A nanobody against an acidic face of an Smr/MutS family protein

A carboxylate is costly to bury without a partner, while a nonpolar patch gains from being covered. This site, on an Smr/MutS family protein from a Candidatus Dojkabacteria bacterium, presented both side by side, with an acidic helix next to aromatic, leucine and proline residues. All structures and outcomes here were computed, so even the most plausible binding effects are predictions rather than measurements.

The target sequence was: MARQLNMQVFDAELDFHEFGIIDHADIEKILFEFIEDSHYYDKKNLLVITGKGNVVRPLVKKLLAQNPLVKKFKQAGYFSGQEGAFEVELY

The starting nanobody, numbered sequentially along its chain, was: QVQLVESGGGLVQPGGSLRLSCAASGFTLSDFSQYWVRQAPGKGPEWLSHMRPGGDPIKYTDSVKGRFTISRDNAKNTLYLQMNSLKPDDTAVYYCVAIKIGFGLLHYWGQGTQVTVSS

Structure prediction before any mutation:
Amino acid sequence: MARQLNMQVFDAELDFHEFGIIDHADIEKILFEFIEDSHYYDKKNLLVITGKGNVVRPLVKKLLAQNPLVKKFKQAGYFSGQEGAFEVELY
Amino acid sequence: QVQLVESGGGLVQPGGSLRLSCAASGFTLSDFSQYWVRQAPGKGPEWLSHMRPGGDPIKYTDSVKGRFTISRDNAKNTLYLQMNSLKPDDTAVYYCVAIKIGFGLLHYWGQGTQVTVSS
């Protein structure tokens, strides 16, 4: 059975939980490379999973707002998501 | 003082060629990712080509692939866009953009150069 009924389909996903303990510079590098690689492969609809903590999420929000490759982004269905995430659209 | 300055635009007939230059000052261009972006009247920006700091990989959007070539001369701190087989639809203002990570995101834009493709 297809799992696409009423679900948003993303071209790529980045989950910061997969990296264990990472510092500020790691977050910057990981996110920037993900966005540039996604743009390179014409992957325009992205999911960035950050969790709900006070370190990764605020920094990722700031970095998404600064990147000119990002057309728009929004906080993913906060009440439906356990991990906290951003939905990101690239140019 | 950080600056990107595009030049080489102008009026050209369909099928013609132009070479755009983007001279960087105040920073080392090869420390950044570079892009060429164009904006035609009444349209949103179109991100045409991408070069990473190391010079690879290079990407082109489908509308210019095979006709346009991005290159960089590190000694002159200058990015280029060679445009061949120009079409009226290529008429736009062309910008170069440099992007780098480090304590947030740094990005610089030139003022743009006009390219007009018309008989």

The first step was H107V in the binder's CDR3, where His107 hydrogen-bonded to the backbone of target Gln66 and lay against Pro68. Predicted binding got far better, and this became the running best. Val107 only grazed Gln66, while binder Tyr35, Pro45 and Trp47 shifted their contacts. Perhaps the smaller side chain let the whole nanobody settle more comfortably.

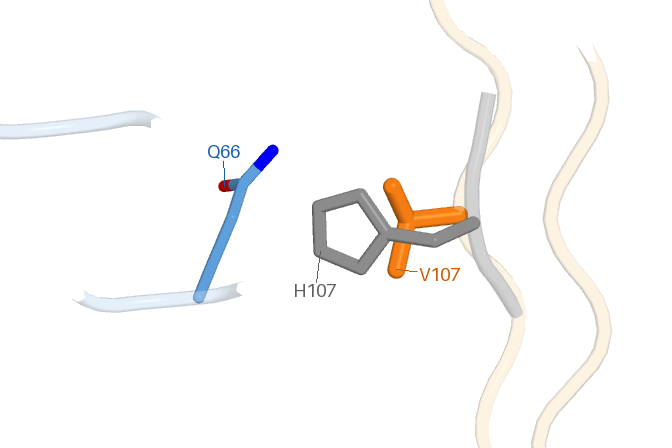
H107V near target Gln66, with the old binder laid onto the new pose, the old side chain gray, the new one orange and target residues blue. In every panel, a dashed line is a polar contact in that particular model; the text follows the consensus of the predictions, so the two can differ.

Next came I101Y, at a CDR3 isoleucine resting on target Lys29 and Phe32. Introducing it lowered predicted binding, and Ile101 stayed. The tyrosine kept both contacts and hydrogen-bonded to Glu33, but binder Lys59 lost a hydrogen bond to the target's Tyr40 backbone. The new bond may not have repaid the cost of stripping water from its partners.

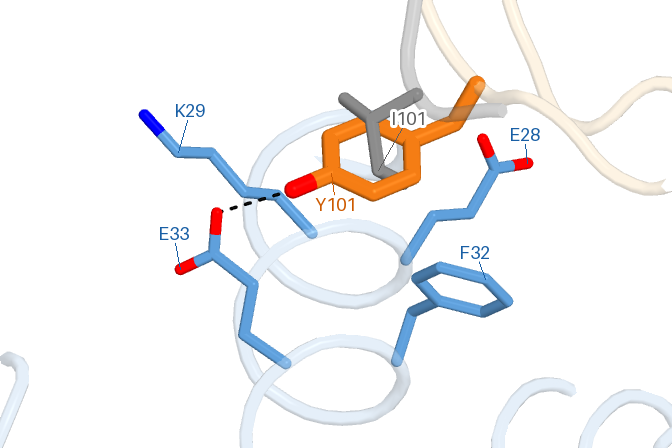
I101Y beside target Glu28, Lys29, Phe32 and Glu33.

I101F replaced the same isoleucine, over Lys29 and Phe32. The variant and the running best were predicted to bind about equally, so it was not kept. Phe101 left Phe32 and lay along target Ala25, Glu28 and Lys29. A ring was apparently tolerable, suggesting that tyrosine's trouble lay in its hydroxyl or the placement that came with it.

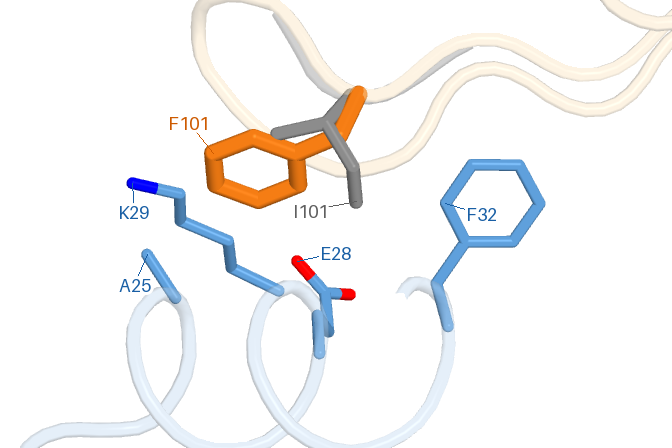
I101F beside target Ala25, Glu28, Lys29 and Phe32.

L105R changed a CDR3 leucine that touched target Glu28 and Phe32 and hydrogen-bonded to Glu28 through its backbone. Carrying it, the binder was severely impaired in predicted binding, and it was dropped. No reliable pose emerged. A charge probably suited this partly nonpolar spot poorly, despite the nearby glutamate.

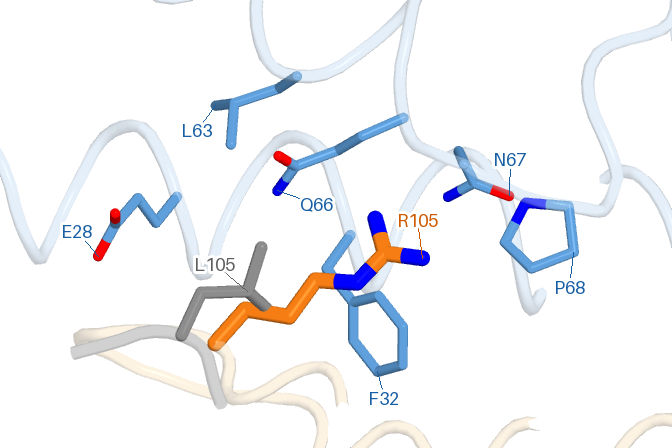
L105R, laid onto the earlier pose, near target Glu28, Phe32, Leu63 and Gln66.

I99M altered the CDR3 isoleucine covering target Phe32 and Pro68. With it, the computed affinity rose, and Met99 joined Val107 in the running best. The methionine touched the same residues, so the contacts alone did not explain the gain. Its flexible, unbranched chain may have fitted them more closely.

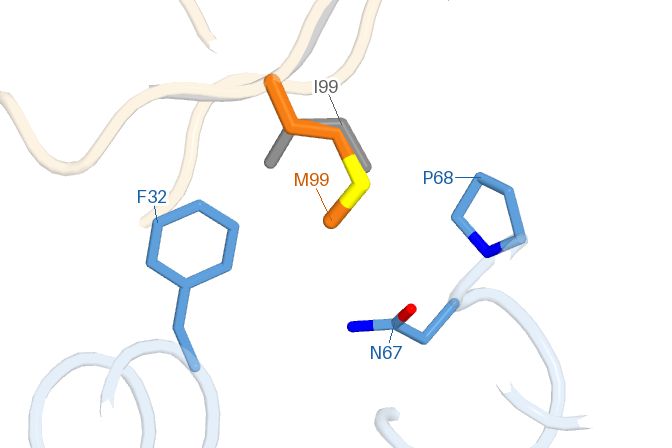
I99M beside target Phe32, Asn67 and Pro68.

In CDR1, Y35R replaced a tyrosine that hydrogen-bonded to target Glu36 and leaned on Pro68 and Leu69. The prediction placed it far below the running best, so Tyr35 stayed. Arg35 formed a salt bridge with Glu36 and still touched Leu69, but lost Pro68, and neighbouring contacts rearranged. An ion pair seemed a poor substitute for a ring against this nonpolar surface.

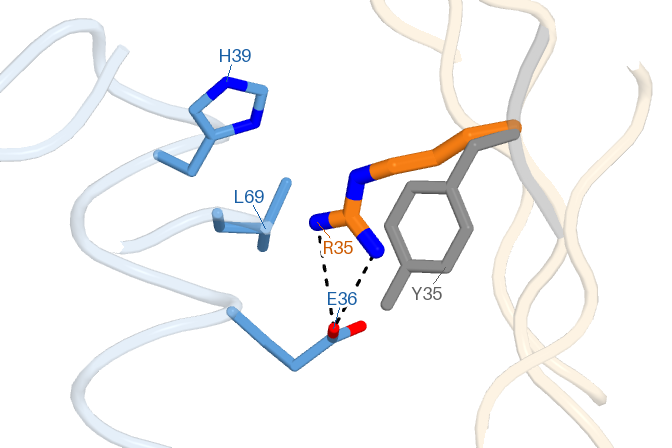
Y35R near target Glu36, His39 and Leu69, with the old binder laid onto the new pose.

L105R was then tried with Met99 present, the leucine still contacting target Glu28 and Phe32. Predicted binding got far worse, and the leucine was retained. Again the complex could not be placed with confidence, suggesting that the difficulty belonged to the arginine, whichever of the two residues occupied position 99.

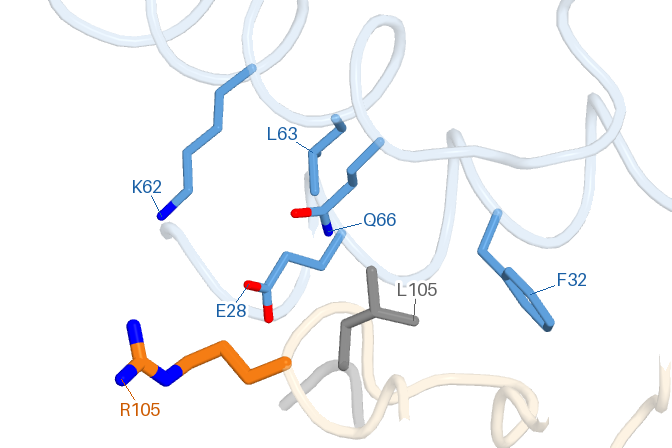
L105R, laid onto the earlier pose, near target Glu28, Phe32, Lys62, Leu63 and Gln66.

Y35E returned to the tyrosine spanning target Glu36, Pro68 and Leu69. Introducing it lowered predicted binding sharply, and it was discarded. There was no trustworthy pose to inspect, but a glutamate would presumably repel Glu36 while leaving the nonpolar residues poorly covered.

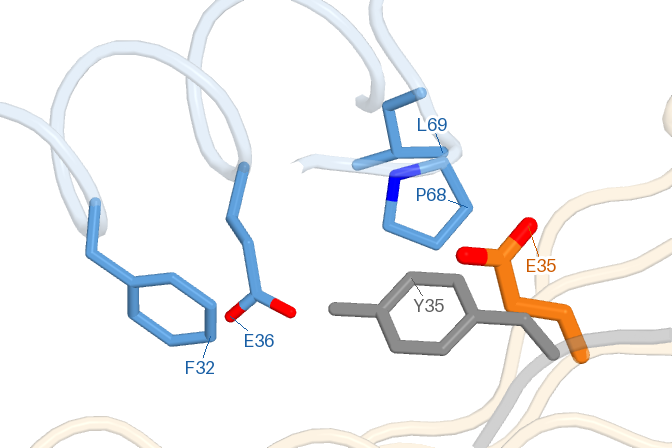
Y35E near target Phe32, Glu36, Pro68 and Leu69.

G104K added a side chain in CDR3 where glycine only brushed target Glu28. The variant was predicted to bind more weakly than the running best, so glycine stayed. Lys104 hardly reached Glu28 either and made no salt bridge, though binder Ile101 now touched that residue. The loop may have needed glycine's backbone freedom.

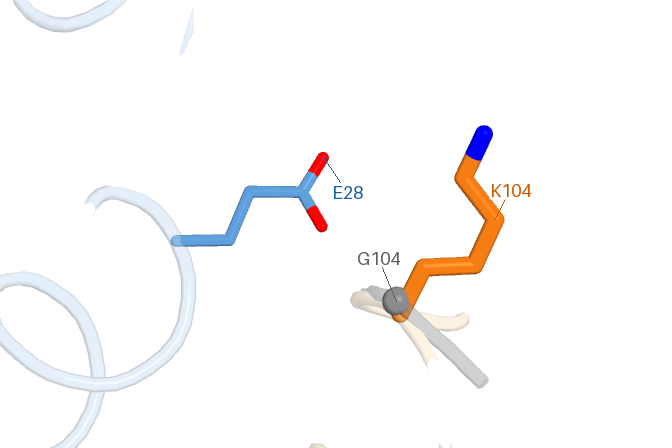
G104K near target Glu28.

P57R, in CDR2, replaced a proline lying against target Tyr40. Carrying it, the binder was improved in predicted binding, and it became the running best. Arg57 kept the Tyr40 contact and formed a salt bridge with Asp37, while binder Arg52 switched from Asp37 to Glu33. Either the new charge or the removal of proline's constraint could have helped; this step could not separate them.

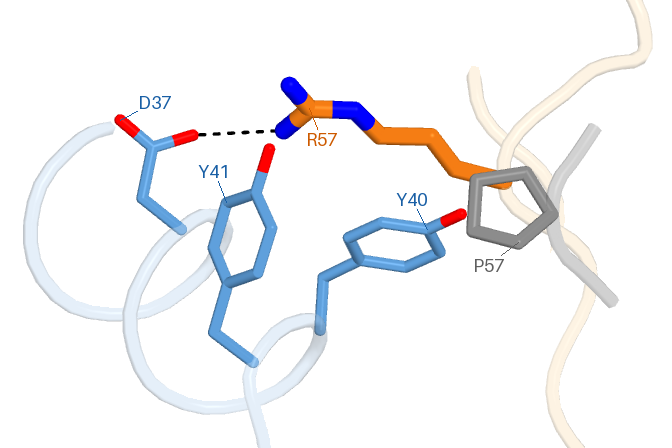
P57R beside target Asp37, Tyr40 and Tyr41.

L105F changed the leucine that now touched target Leu63, its backbone still bonded to Glu28. The computed affinity stayed about where it was, and Leu105 remained. Phe105 lay against Glu28, Leu63 and Gln66 but lacked the backbone bond. Set beside the arginine results, this suggested that nonpolar character mattered more than exact shape.

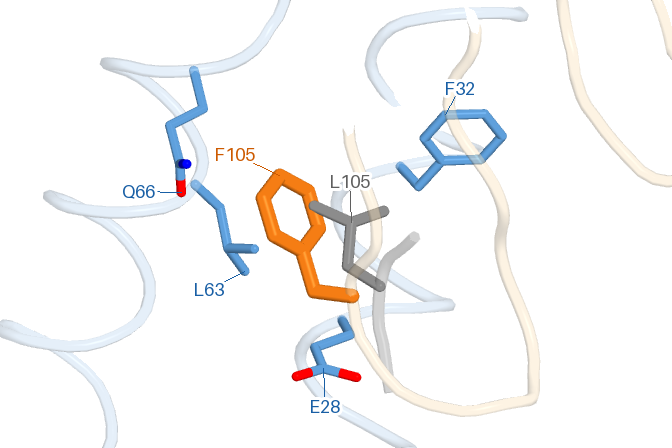
L105F beside target Glu28, Phe32, Leu63 and Gln66.

R57E reversed the charge of the binder residue that paired with target Asp37 and rested on Tyr40. The prediction put it about level with the running best, and Arg57 stayed. Glu57 still touched Tyr40, and binder Arg52 returned to Asp37. The earlier gain therefore probably owed little to positive charge and more to replacing proline.

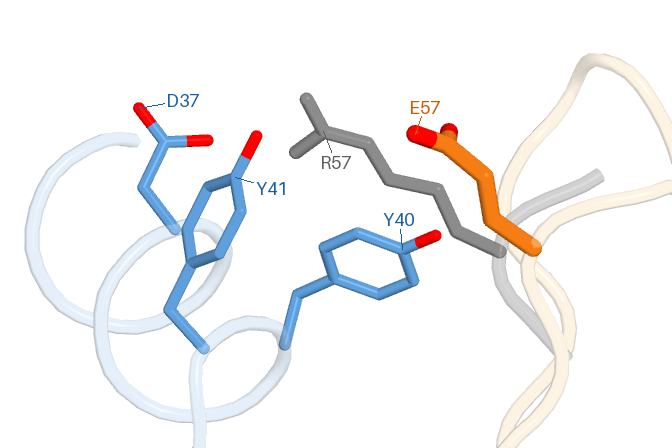
R57E beside target Asp37, Tyr40 and Tyr41.

R52S removed a CDR2 arginine that formed salt bridges with target Glu33 and Glu36. Predicted binding remained much the same, and the replacement was not adopted. Ser52 made no persistent contact, while binder Met99 and Leu105 shifted toward Pro68 and Phe32, respectively. Those salt bridges perhaps earned little more than they cost in desolvation.

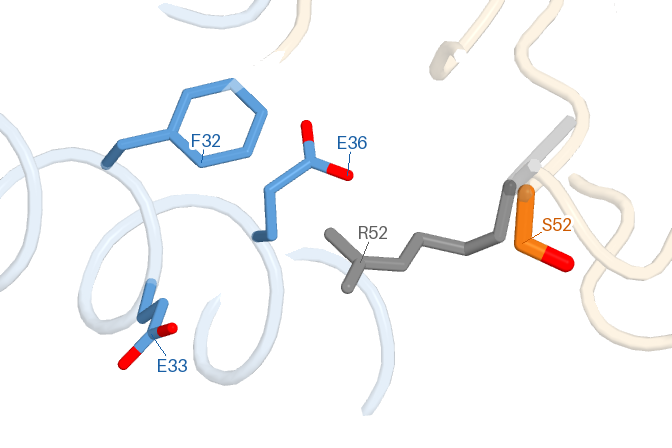
R52S near target Phe32, Glu33 and Glu36.

R57K exchanged the arginine on target Asp37 and Tyr40 for another cation. Introducing it left predicted binding essentially intact, with no change to the running best. Lys57 kept only the Tyr40 contact, and binder Arg52 again took over Asp37. What arginine, glutamate and lysine shared was a flexible chain able to rest on that ring.

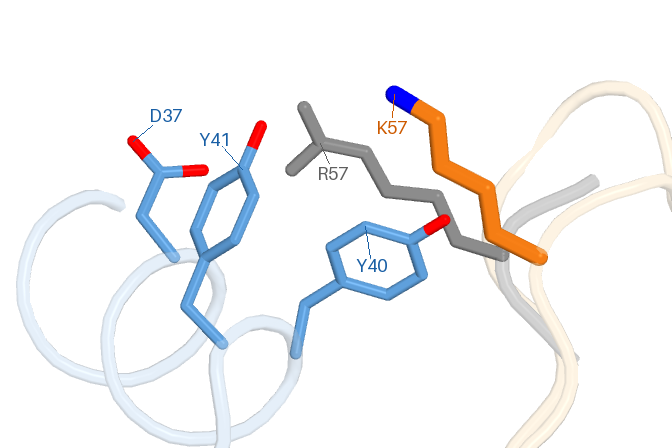
R57K beside target Asp37, Tyr40 and Tyr41.

R52A cut the arginine paired with target Glu33 and Glu36 back to a methyl group. The variant and the running best were predicted to bind about the same, so Arg52 stayed. Like serine, alanine had no lasting contact with the target, reinforcing the inference that this arginine was dispensable.

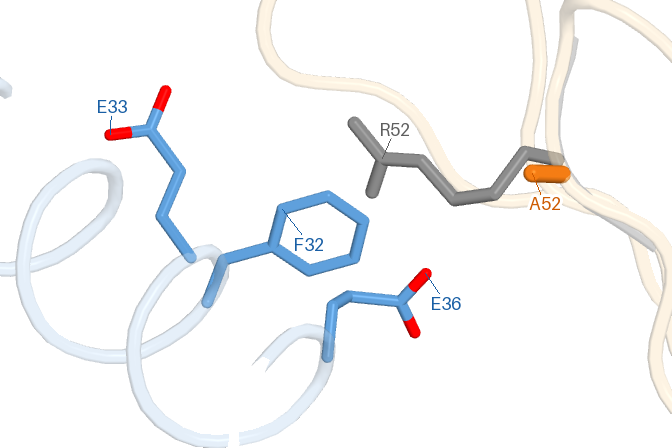
R52A near target Phe32, Glu33 and Glu36.

V107F enlarged the CDR3 valine that scarcely reached target Gln66. Carrying it, the binder was impaired in predicted binding, and valine was kept. Phe107 touched Phe32, Gln66, Asn67 and Pro68, but binder Met99 lost Asn67 and Ile101 lost Glu28. Like the original histidine, a ring here may have crowded the loop out of its preferred seat.

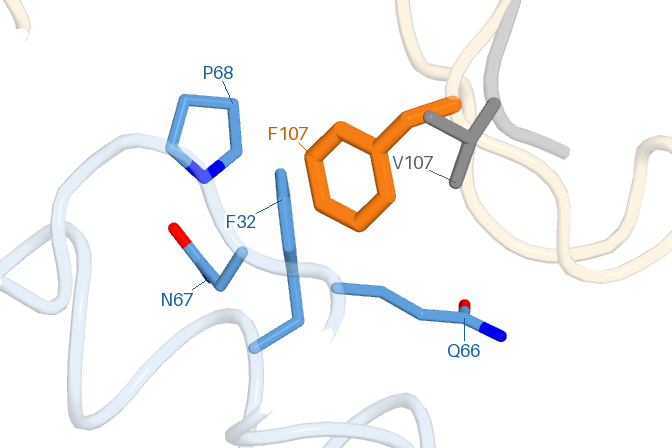
V107F beside target Phe32, Gln66, Asn67 and Pro68.

K59D replaced a CDR2 lysine that lay across target His39 and Tyr40, hydrogen-bonded to the His39 backbone and paired with Asp42. The computed affinity fell, and Lys59 stayed. Asp59 retained only a contact with His39, and binder Arg57 lost its salt bridge. Shorter reach and repulsion from Asp42 probably both contributed.

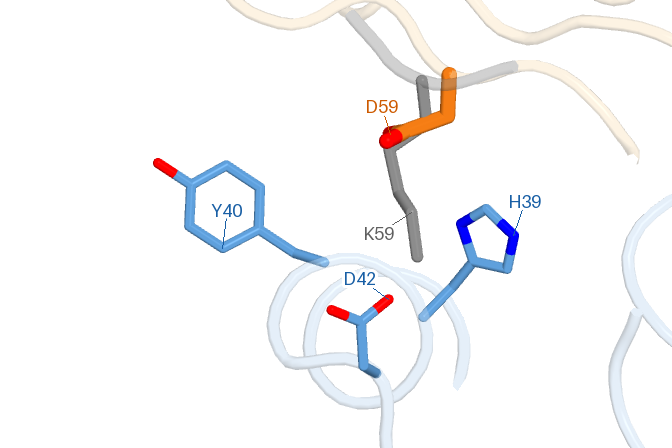
K59D beside target His39, Tyr40 and Asp42.

Y35V put a small nonpolar residue in place of the tyrosine contacting target Glu36, Pro68 and Leu69. The prediction placed it below the running best, and it was not kept. Val35 lost the hydrogen bond and only skimmed Pro68 and Leu69, which binder Met99 now touched. Being uncharged may have made it less damaging than arginine or glutamate, but it lacked tyrosine's reach.

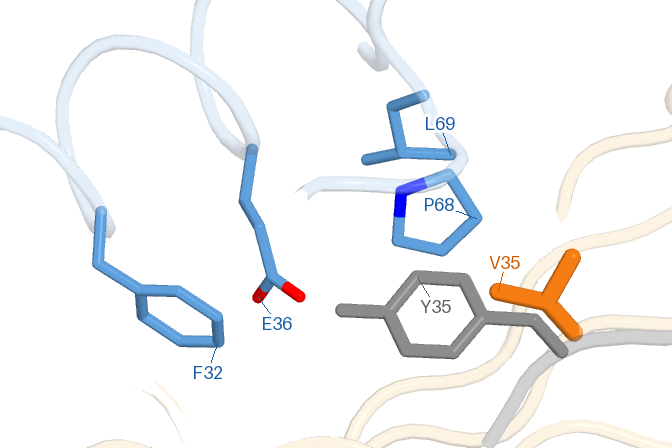
Y35V near target Phe32, Glu36, Pro68 and Leu69.

The best design overall carried H107V, I99M and P57R. It was predicted to bind far better than the start, with a confidently modelled interface.

Its sequence was: QVQLVESGGGLVQPGGSLRLSCAASGFTLSDFSQYWVRQAPGKGPEWLSHMRPGGDRIKYTDSVKGRFTISRDNAKNTLYLQMNSLKPDDTAVYYCVAMKIGFGLLVYWGQGTQVTVSS

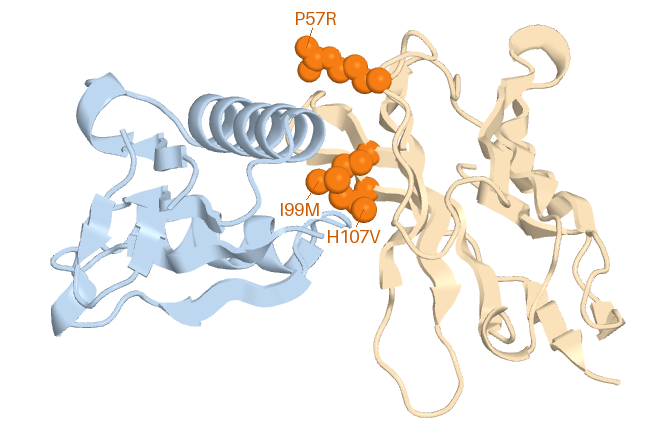
The final complex, with the target pale blue, the binder pale orange and side chains that differ from the start as orange spheres.

For this target, the predictions favored well-fitted nonpolar contact with a few polar anchors. Binder position 35 wanted tyrosine, covering target Pro68 and Leu69 while bonding to Glu36, and position 59 preferred lysine to aspartate beside His39 and Asp42. Around target Phe32 and Leu63, they favored methionine at binder position 99 and isoleucine or phenylalanine at 101, with leucine or phenylalanine at 105. Position 107 did best with a small valine, and 104 with glycine. Binder Ser33, His50, Pro45 and Trp47 also contacted the target but were never varied.

Over target Tyr40, binder position 57 accepted flexible side chains of either charge, and position 52 could give up its salt bridges. The predictions argued against charge at 35, arginine at 105, lysine at 104, tyrosine at 101, proline at 57 and rings at 107. Acidic as the site was, they favored fit over simply adding cations or contacts.